# Substitutions in a minibinder against a STAS/SEC14 domain-containing protein

The target is a STAS/SEC14 domain-containing protein from an unclassified Maricaulis.

Target sequence: MTYTVAYQSAHRSAELTHHEKVDLQEIHESRKELARVANANSTRGALINILDSEIVAAPVDIIDNVRGLIEELKPGCRLAFVAVPEAQEVISMVVTTVAHGHGAKVMGFADLDEARSWIRGASRPA

Starting binder sequence: NEEFERKIERMSEQFLKLVEEQEERLEKGITPDGVRIFIAILEEMIKRYERLMDEYGEESDKALEVIEEFEDKIAEYKEYLQ

Predicted starting complex, target first:
Amino acid sequence: MTYTVAYQSAHRSAELTHHEKVDLQEIHESRKELARVANANSTRGALINILDSEIVAAPVDIIDNVRGLIEELKPGCRLAFVAVPEAQEVISMVVTTVAHGHGAKVMGFADLDEARSWIRGASRPA
Amino acid sequence: NEEFERKIERMSEQFLKLVEEQEERLEKGITPDGVRIFIAILEEMIKRYERLMDEYGEESDKALEVIEEFEDKIAEYKEYLQ
């Protein structure tokens, strides 16, 4: 179980990075820490990076986690989800669809730098 | 196109499993908010099929069949919200 949460002042973001196998317990714990760091620093956005991880929880089981994250983040905080295309597409779809359904400003990315730029206020290319 | 058919088959397997699990979860405690989220997920799945078919310039009988099934489910769950 390995994750880090760091405030990235240069990007005005709280960044959660998962490594290796990630189960549902780690997802719940990391969500709480991400929200805490984002709120403590009044960040413009929160970023979840799973590029180097394997999510072993079923996508359906994380819906409540996503709802909880959106409820804890301050209004207007952007949510960026960074995931590997195809290999992590279903989890990315569930996260972004659920977050959007709860009114979050959310977007999925394959590239960490694009996600960081978007959090800073850049428009995402089409 | 062999790559297109592979992507459709993988997508269908994953999406149908998610739909089955989501319906099972809703049976344990159906709520309007849970239904709205499920409809949103079904709609996004349909869009992903459409984007893939557009990307390859091809249609798939399998994708069209699954889309129809998802559209029928959307209609059924929208009745719950009425």

All structures and binding effects described here are computed, and none has been measured.

## R6M+I41F

R6M+I41F is predicted to be severely damaging. In the starting design, our first template, binder R6 on helix 1 forms a salt bridge with target E86, while I41 on helix 2 grazes target I63, M93, T97 and V98. Methionine removes the charge and phenylalanine adds bulk, but the variant has no reliable pose to show which matters. The template stays.

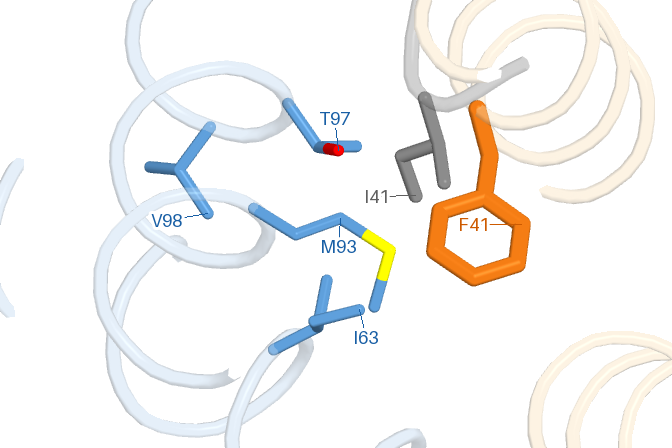
I41F beside target I63, M93, T97 and V98, with the old side chain gray, the new one orange and target residues blue. The close-ups each come from a single predicted structure, whose polar contacts are dashed; the text goes by what most predictions agree on, which may be fewer bonds.

## R25N+R48K

The calculation strongly disfavors R25N+R48K. Binder R25, on helix 1, rests on target V60 and pairs with D64; binder R48, on helix 2, rests on target M93 and pairs with E89. Asparagine is short and neutral, whereas lysine keeps the charge. The model cannot place this variant with confidence, and both arginines are retained.

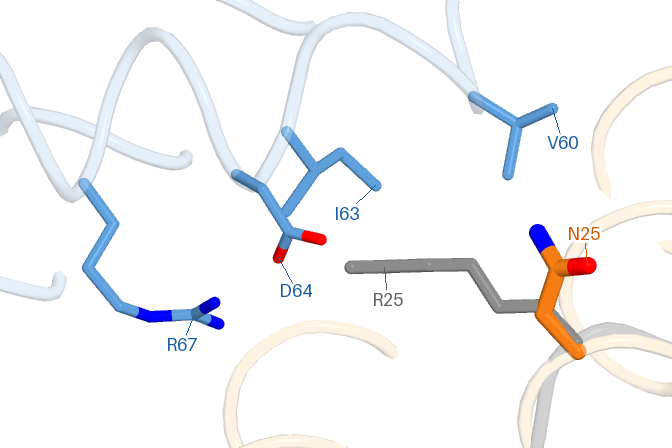
R25N, laid onto the earlier design's pose, with target V60, I63, D64 and R67.

## L18F

L18F is predicted to improve binding. The leucine, on binder helix 1, packs against target V60 alone, but phenylalanine also reaches P59 and V94, and binder F15 gains contact with target V90. The larger ring probably covers more of this hydrophobic patch, spanning two target helices. This variant becomes the template.

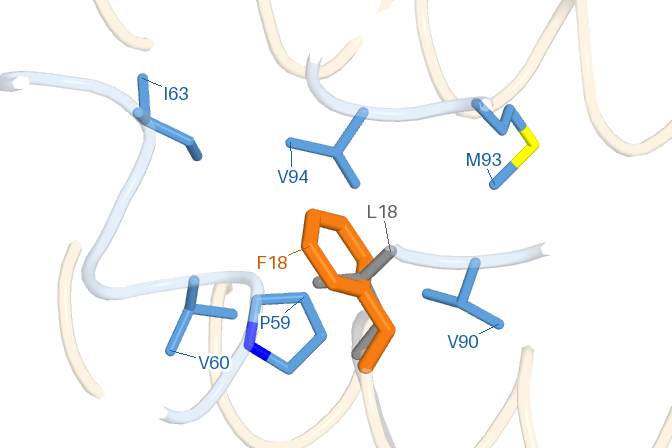
L18F with target P59, V60, I63, V90, M93 and V94.

## I41V

I41V is expected to be a much weaker binder and is set aside. Either side chain contacts target T97. Nearby, binder Q14 trades packing on target V90 for a hydrogen bond to the E86 backbone, while binder F18 and Q22 settle against target V90 and V60, respectively. These shifts hardly explain so large a penalty, though valine may leave the space underfilled.

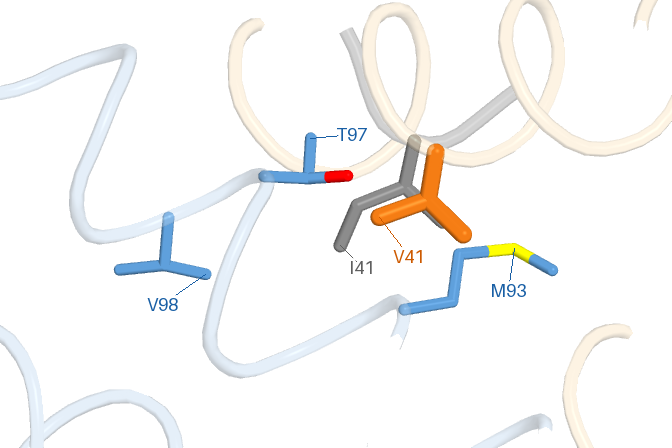
I41V with target M93, T97 and V98.

## Q22M

Q22M is predicted to be advantageous and is carried forward. Glutamine on binder helix 1 only brushes target V60 and I63, whereas methionine packs against both, as a flexible, nonpolar side chain plausibly would. Binder Q14 gains a hydrogen bond to the target's E86 backbone, F18 adds target V90, and I37 shifts from target V98 to I63.

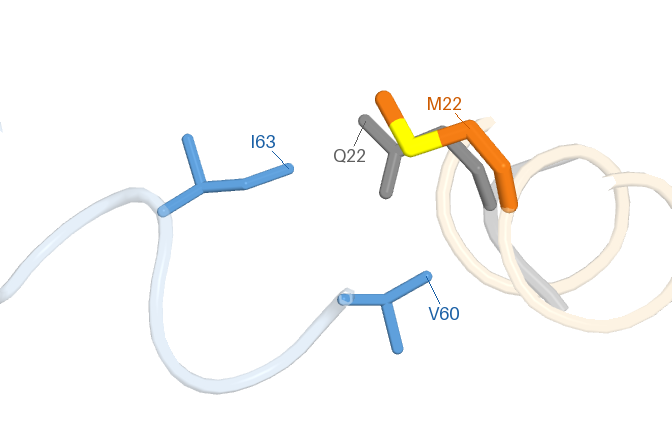
Q22M with target V60 and I63.

## R10P

The calculation is indifferent to R10P, so the template is unchanged. Binder R10 pairs with target E86 in the starting design but by now scarcely touches it, and proline makes no lasting contact. Binder I41 gains target V94 as R48 loses target M93. Proline usually disrupts helices, so I would be cautious about this apparent tolerance.

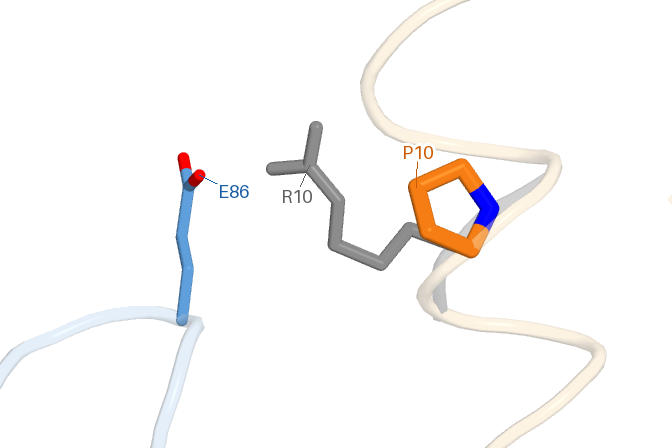
R10P near target E86.

## F18Y+R25Y

With F18Y+R25Y, the design is far less likely to bind, by the model. Binder Y18 keeps the phenylalanine's contacts with target P59, V60, V90 and V94, but brings a hydroxyl to a nonpolar patch. Y25 makes no persistent contact, giving up the arginine's salt bridge to target D64 and hydrogen bond to the V60 backbone. Either substitution could be responsible, and neither is kept.

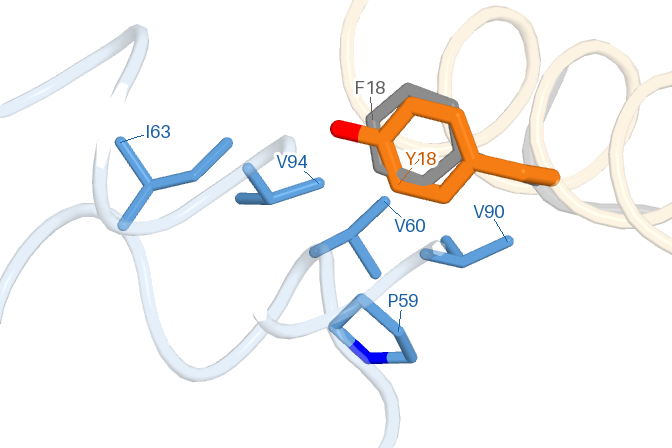
F18Y with target P59, V60, I63, V90 and V94.

## K7A+M22I

K7A+M22I is predicted to impair binding greatly and is dropped. Binder K7, on helix 1, lies against target E86 and forms a salt bridge that alanine cannot replace. Isoleucine at 22, shorter and branched near the backbone, keeps target V60 but loses I63, and binder E21 also leaves target V60. The ionic and packing losses cannot be separated here.

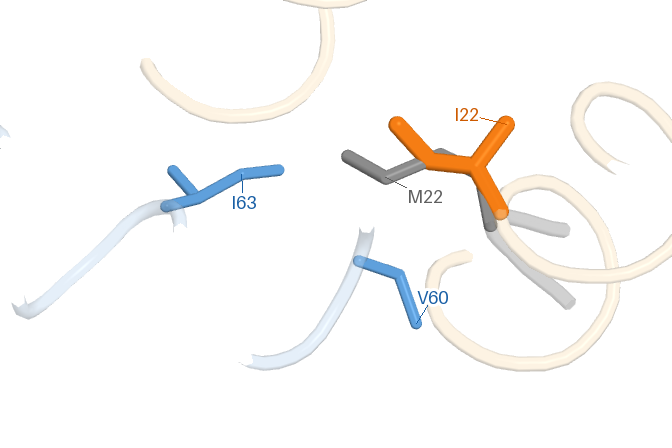
M22I with target V60 and I63.

## E21D

E21D is predicted to be tolerated, without benefit, and E21 stays. Both acids on binder helix 1 lie against target V60, suggesting that this contact does not need glutamate's extra length.

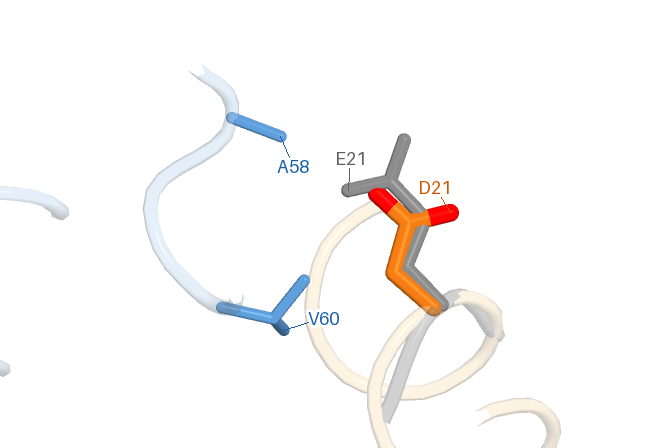
E21D with target A58 and V60.

## I41N+R48N

The model finds I41N+R48N much less likely to bind, and offers no trustworthy pose. In the template, which stands, binder I41 contacts target T97, and R48 lies along target E89 and M93 while pairing with E89. Asparagine probably suits neither site, being polar where one supplies hydrophobic bulk, and short and neutral where the other supplies reach and charge.

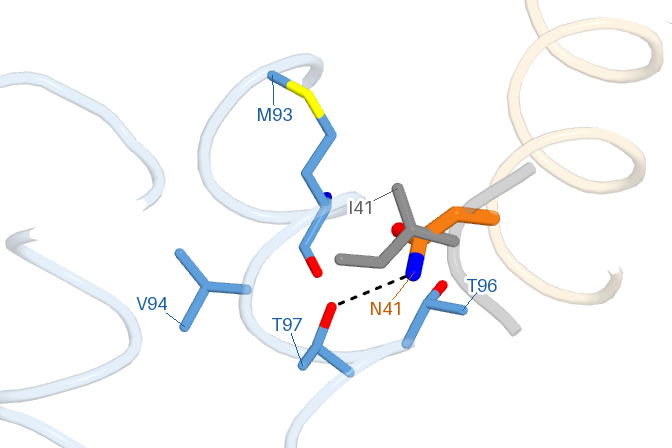
I41N with target M93, V94, T96 and T97.

## R10S

R10S leaves predicted binding about the same and is not adopted. Serine, like arginine, only skims target E86, and binder K7 loses its packing against that residue. Taken with R10P, this suggests that binder position 10 contributes little in this template.

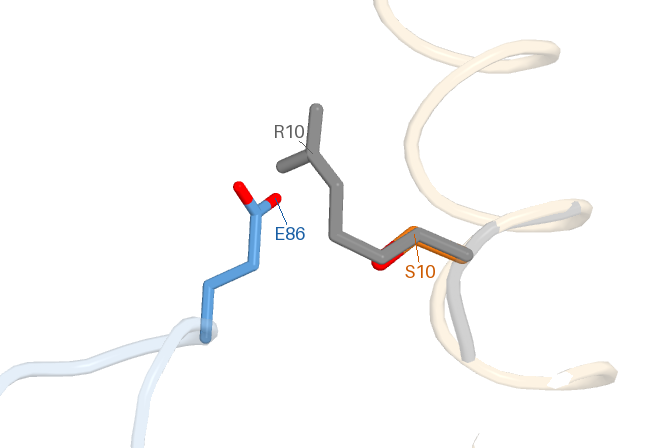
R10S near target E86.

## A40G

A40G is neutral in the calculation, and the alanine remains. Either residue on binder helix 2 is at the fringe of target T97, so the methyl group seems dispensable. Binder D33 gains a salt bridge to target R67, and I37 and I41 pick up target V98 and V94, respectively, with no net predicted advantage.

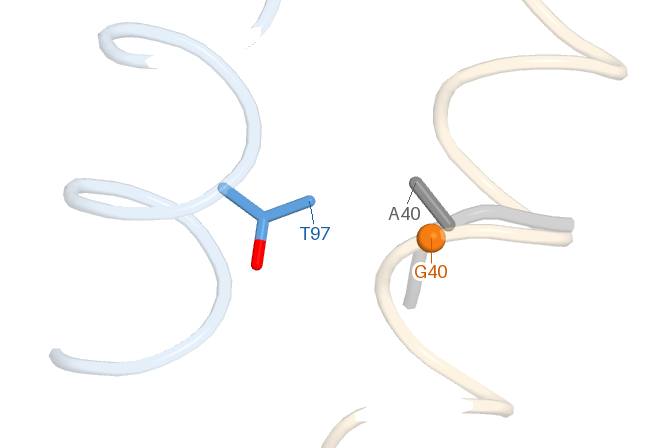
A40G near target T97.

## R48Q

On its own, R48Q is predicted to be highly damaging, so it goes no further. Glutamine loses the salt bridge to target E89 and makes only glancing contact with E89 and M93. Binder I41 moves from target T97 to V94, and K7 stops packing against target E86. I infer that position 48 needs a long, positively charged side chain facing E89.

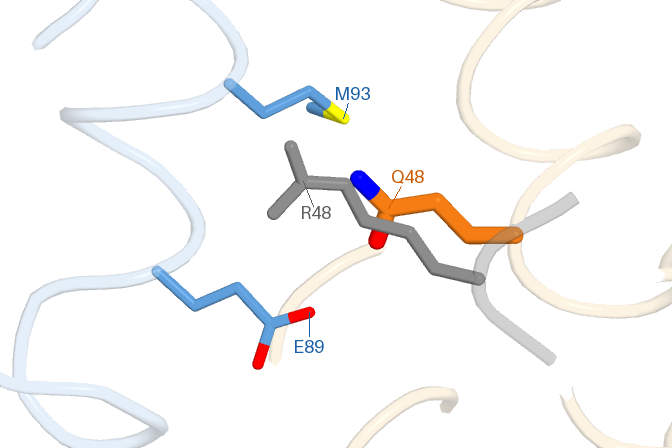
R48Q with target E89 and M93.

## F18L+M45L

F18L+M45L is expected to be a weaker binder, and the template holds. Leucine at 18 keeps only target V94, losing P59, V60 and V90, while L45 on binder helix 2 contacts target M93 just as methionine does. Binder I41 gains target V94, but K7 and Q14 lose contacts with target E86, and F15 with V90. The earlier gain from L18F points toward the missing ring, although M45L may contribute.

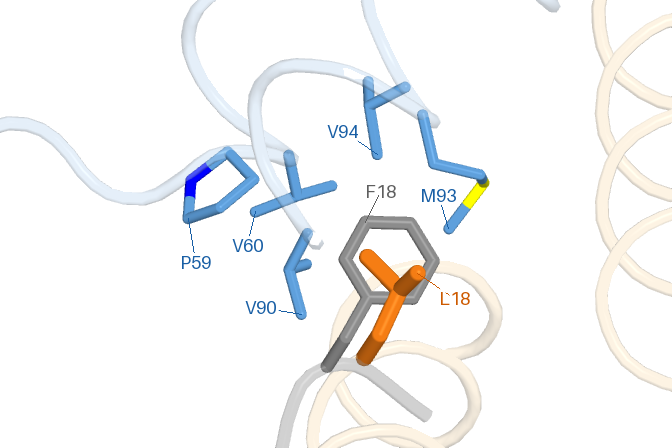
F18L with target P59, V60, V90, M93 and V94.

## R25M

The model tolerates R25M without favoring it, and arginine is retained. Methionine only grazes target V60 and I63, giving up the D64 salt bridge and the hydrogen bond to the V60 backbone. Those interactions therefore seem dispensable, at least with a long, flexible replacement, and their loss alone is unlikely to explain the variants containing R25N or R25Y.

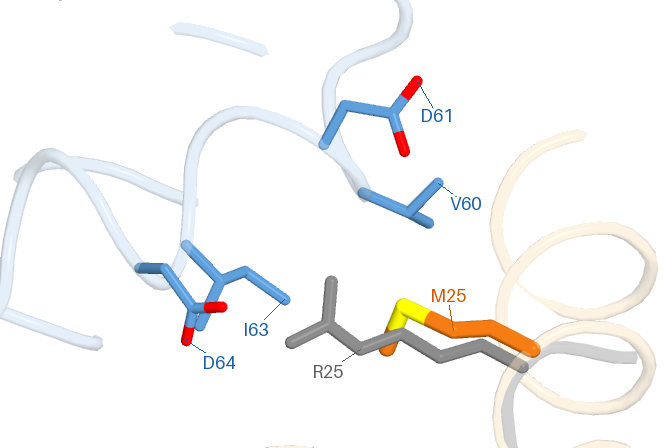
R25M with target V60, D61, I63 and D64.

## F18N

F18N is heavily disfavored by the calculation, with no dependable pose, and F18 stays. A small polar amide presumably cannot cover target P59, V60, V90 and V94 as the ring does. Among the single substitutions at binder position 18, the predicted order is phenylalanine, leucine, then asparagine, consistent with a need for hydrophobic surface.

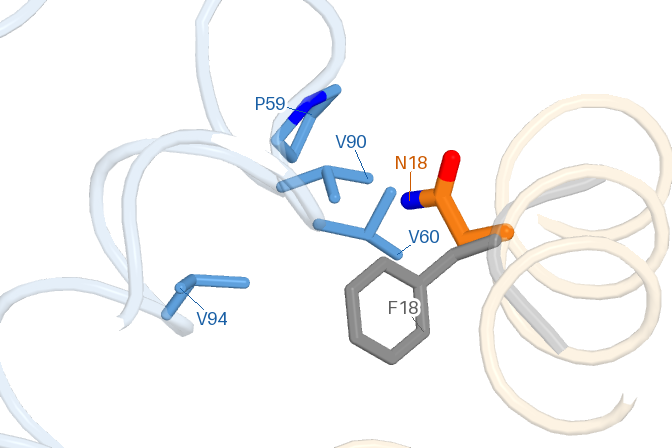
F18N, laid onto the earlier design's pose, with target P59, V60, V90 and V94.

## G34D+E44Q

G34D+E44Q is expected to be a stronger binder and becomes the template. On binder helix 2, G34 has no stable target contact, whereas aspartate forms a salt bridge with target R67. Q44 only brushes target M93 and T97, where glutamate packs against M93. Binder I37 gains target V98, and R25 gains target I63 while approaching the like-charged R67. The new ion pair is an attractive explanation, but removing the charge at 44 could also help.

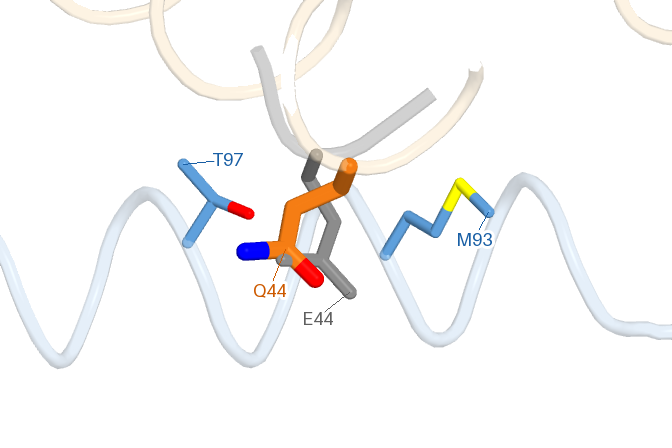
E44Q with target M93 and T97.

## R48K

R48K is predicted to be tolerated, with no gain to carry forward. Lysine keeps the salt bridge to target E89 but loses the packing against E89 and M93. Set beside R48Q, this suggests that charge matters more than packing here. It also casts suspicion on R25N in the earlier pair, although that template was different.

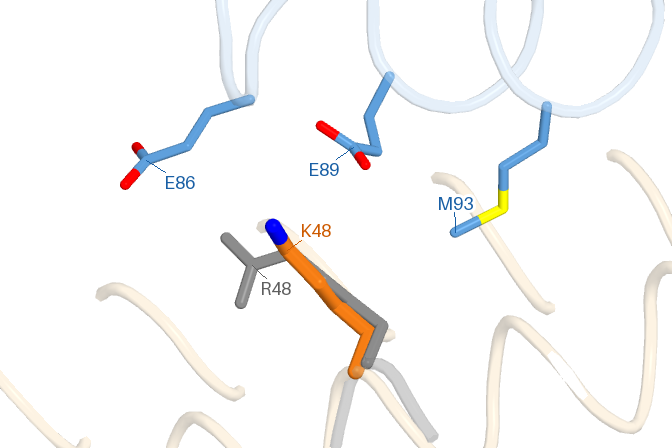
R48K with target E86, E89 and M93.

## M22I+Q44E

M22I+Q44E is predicted to impair binding and is not kept. Binder I22 loses the methionine's hold on target V60 and I63, while E44 just touches target M93. Binder D33 gains a salt bridge to target R67 and a hydrogen bond to H102, but D34 nears the like-charged target D64, and R25 leaves target I63. Both variants containing M22I lose I63 packing, which suggests a need for reach, though neither isolates the substitution.

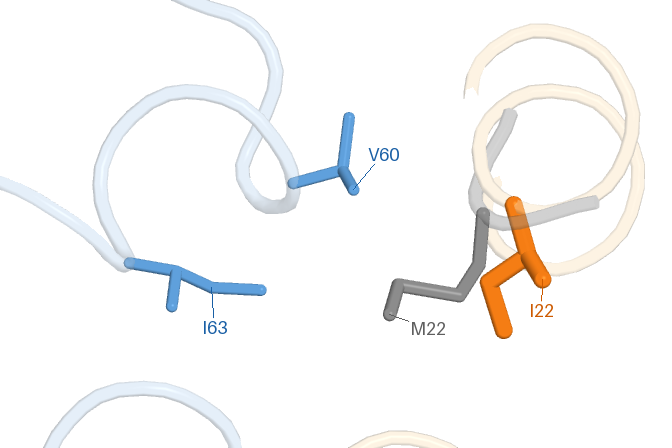
M22I with target V60 and I63.

## The resulting design

The best design overall carries L18F+Q22M+G34D+E44Q. It has a confidently modelled interface and is expected to be a much stronger binder than the starting design.

Final binder sequence: NEEFERKIERMSEQFLKFVEEMEERLEKGITPDDVRIFIAILEQMIKRYERLMDEYGEESDKALEVIEEFEDKIAEYKEYLQ

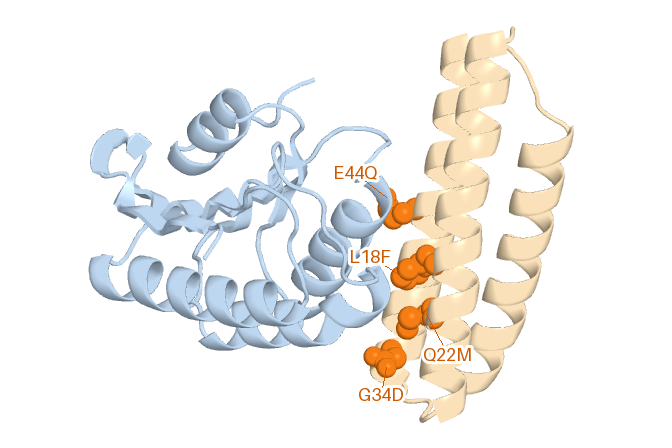
The whole final complex, with the target pale blue, the binder pale orange and side chains that differ from the start as orange spheres.

## What this target wants from a binder

The predictions favor hydrophobic coverage of neighboring target helices. On binder helix 1, that means phenylalanine at 18 against target P59, V60, V90 and V94, and a long, flexible methionine at 22 against target V60 and I63. On helix 2, isoleucine is preferred to valine at 41, facing target V94 and T97. Binder F15, I37 and M45 complete this surface, though none is tested alone.

Around that core, the calculation favors arginine or lysine at binder position 48, opposite target E89. It also favors D34, opposite target R67, in combination with a neutral Q44. Binder K7 and Q14 engage target E86, but their individual contributions are unresolved. Binder positions 10, 21 and 40 tolerate the substitutions tried, and 25 accepts methionine.

The changes to avoid, by these predictions, are a smaller or polar side chain at 18, valine at 41 and loss of the positive charge at 48. Tyrosine at 18, isoleucine at 22, asparagine or tyrosine at 25, and phenylalanine or asparagine at 41 are also suspect, but appear only in disfavored pairs.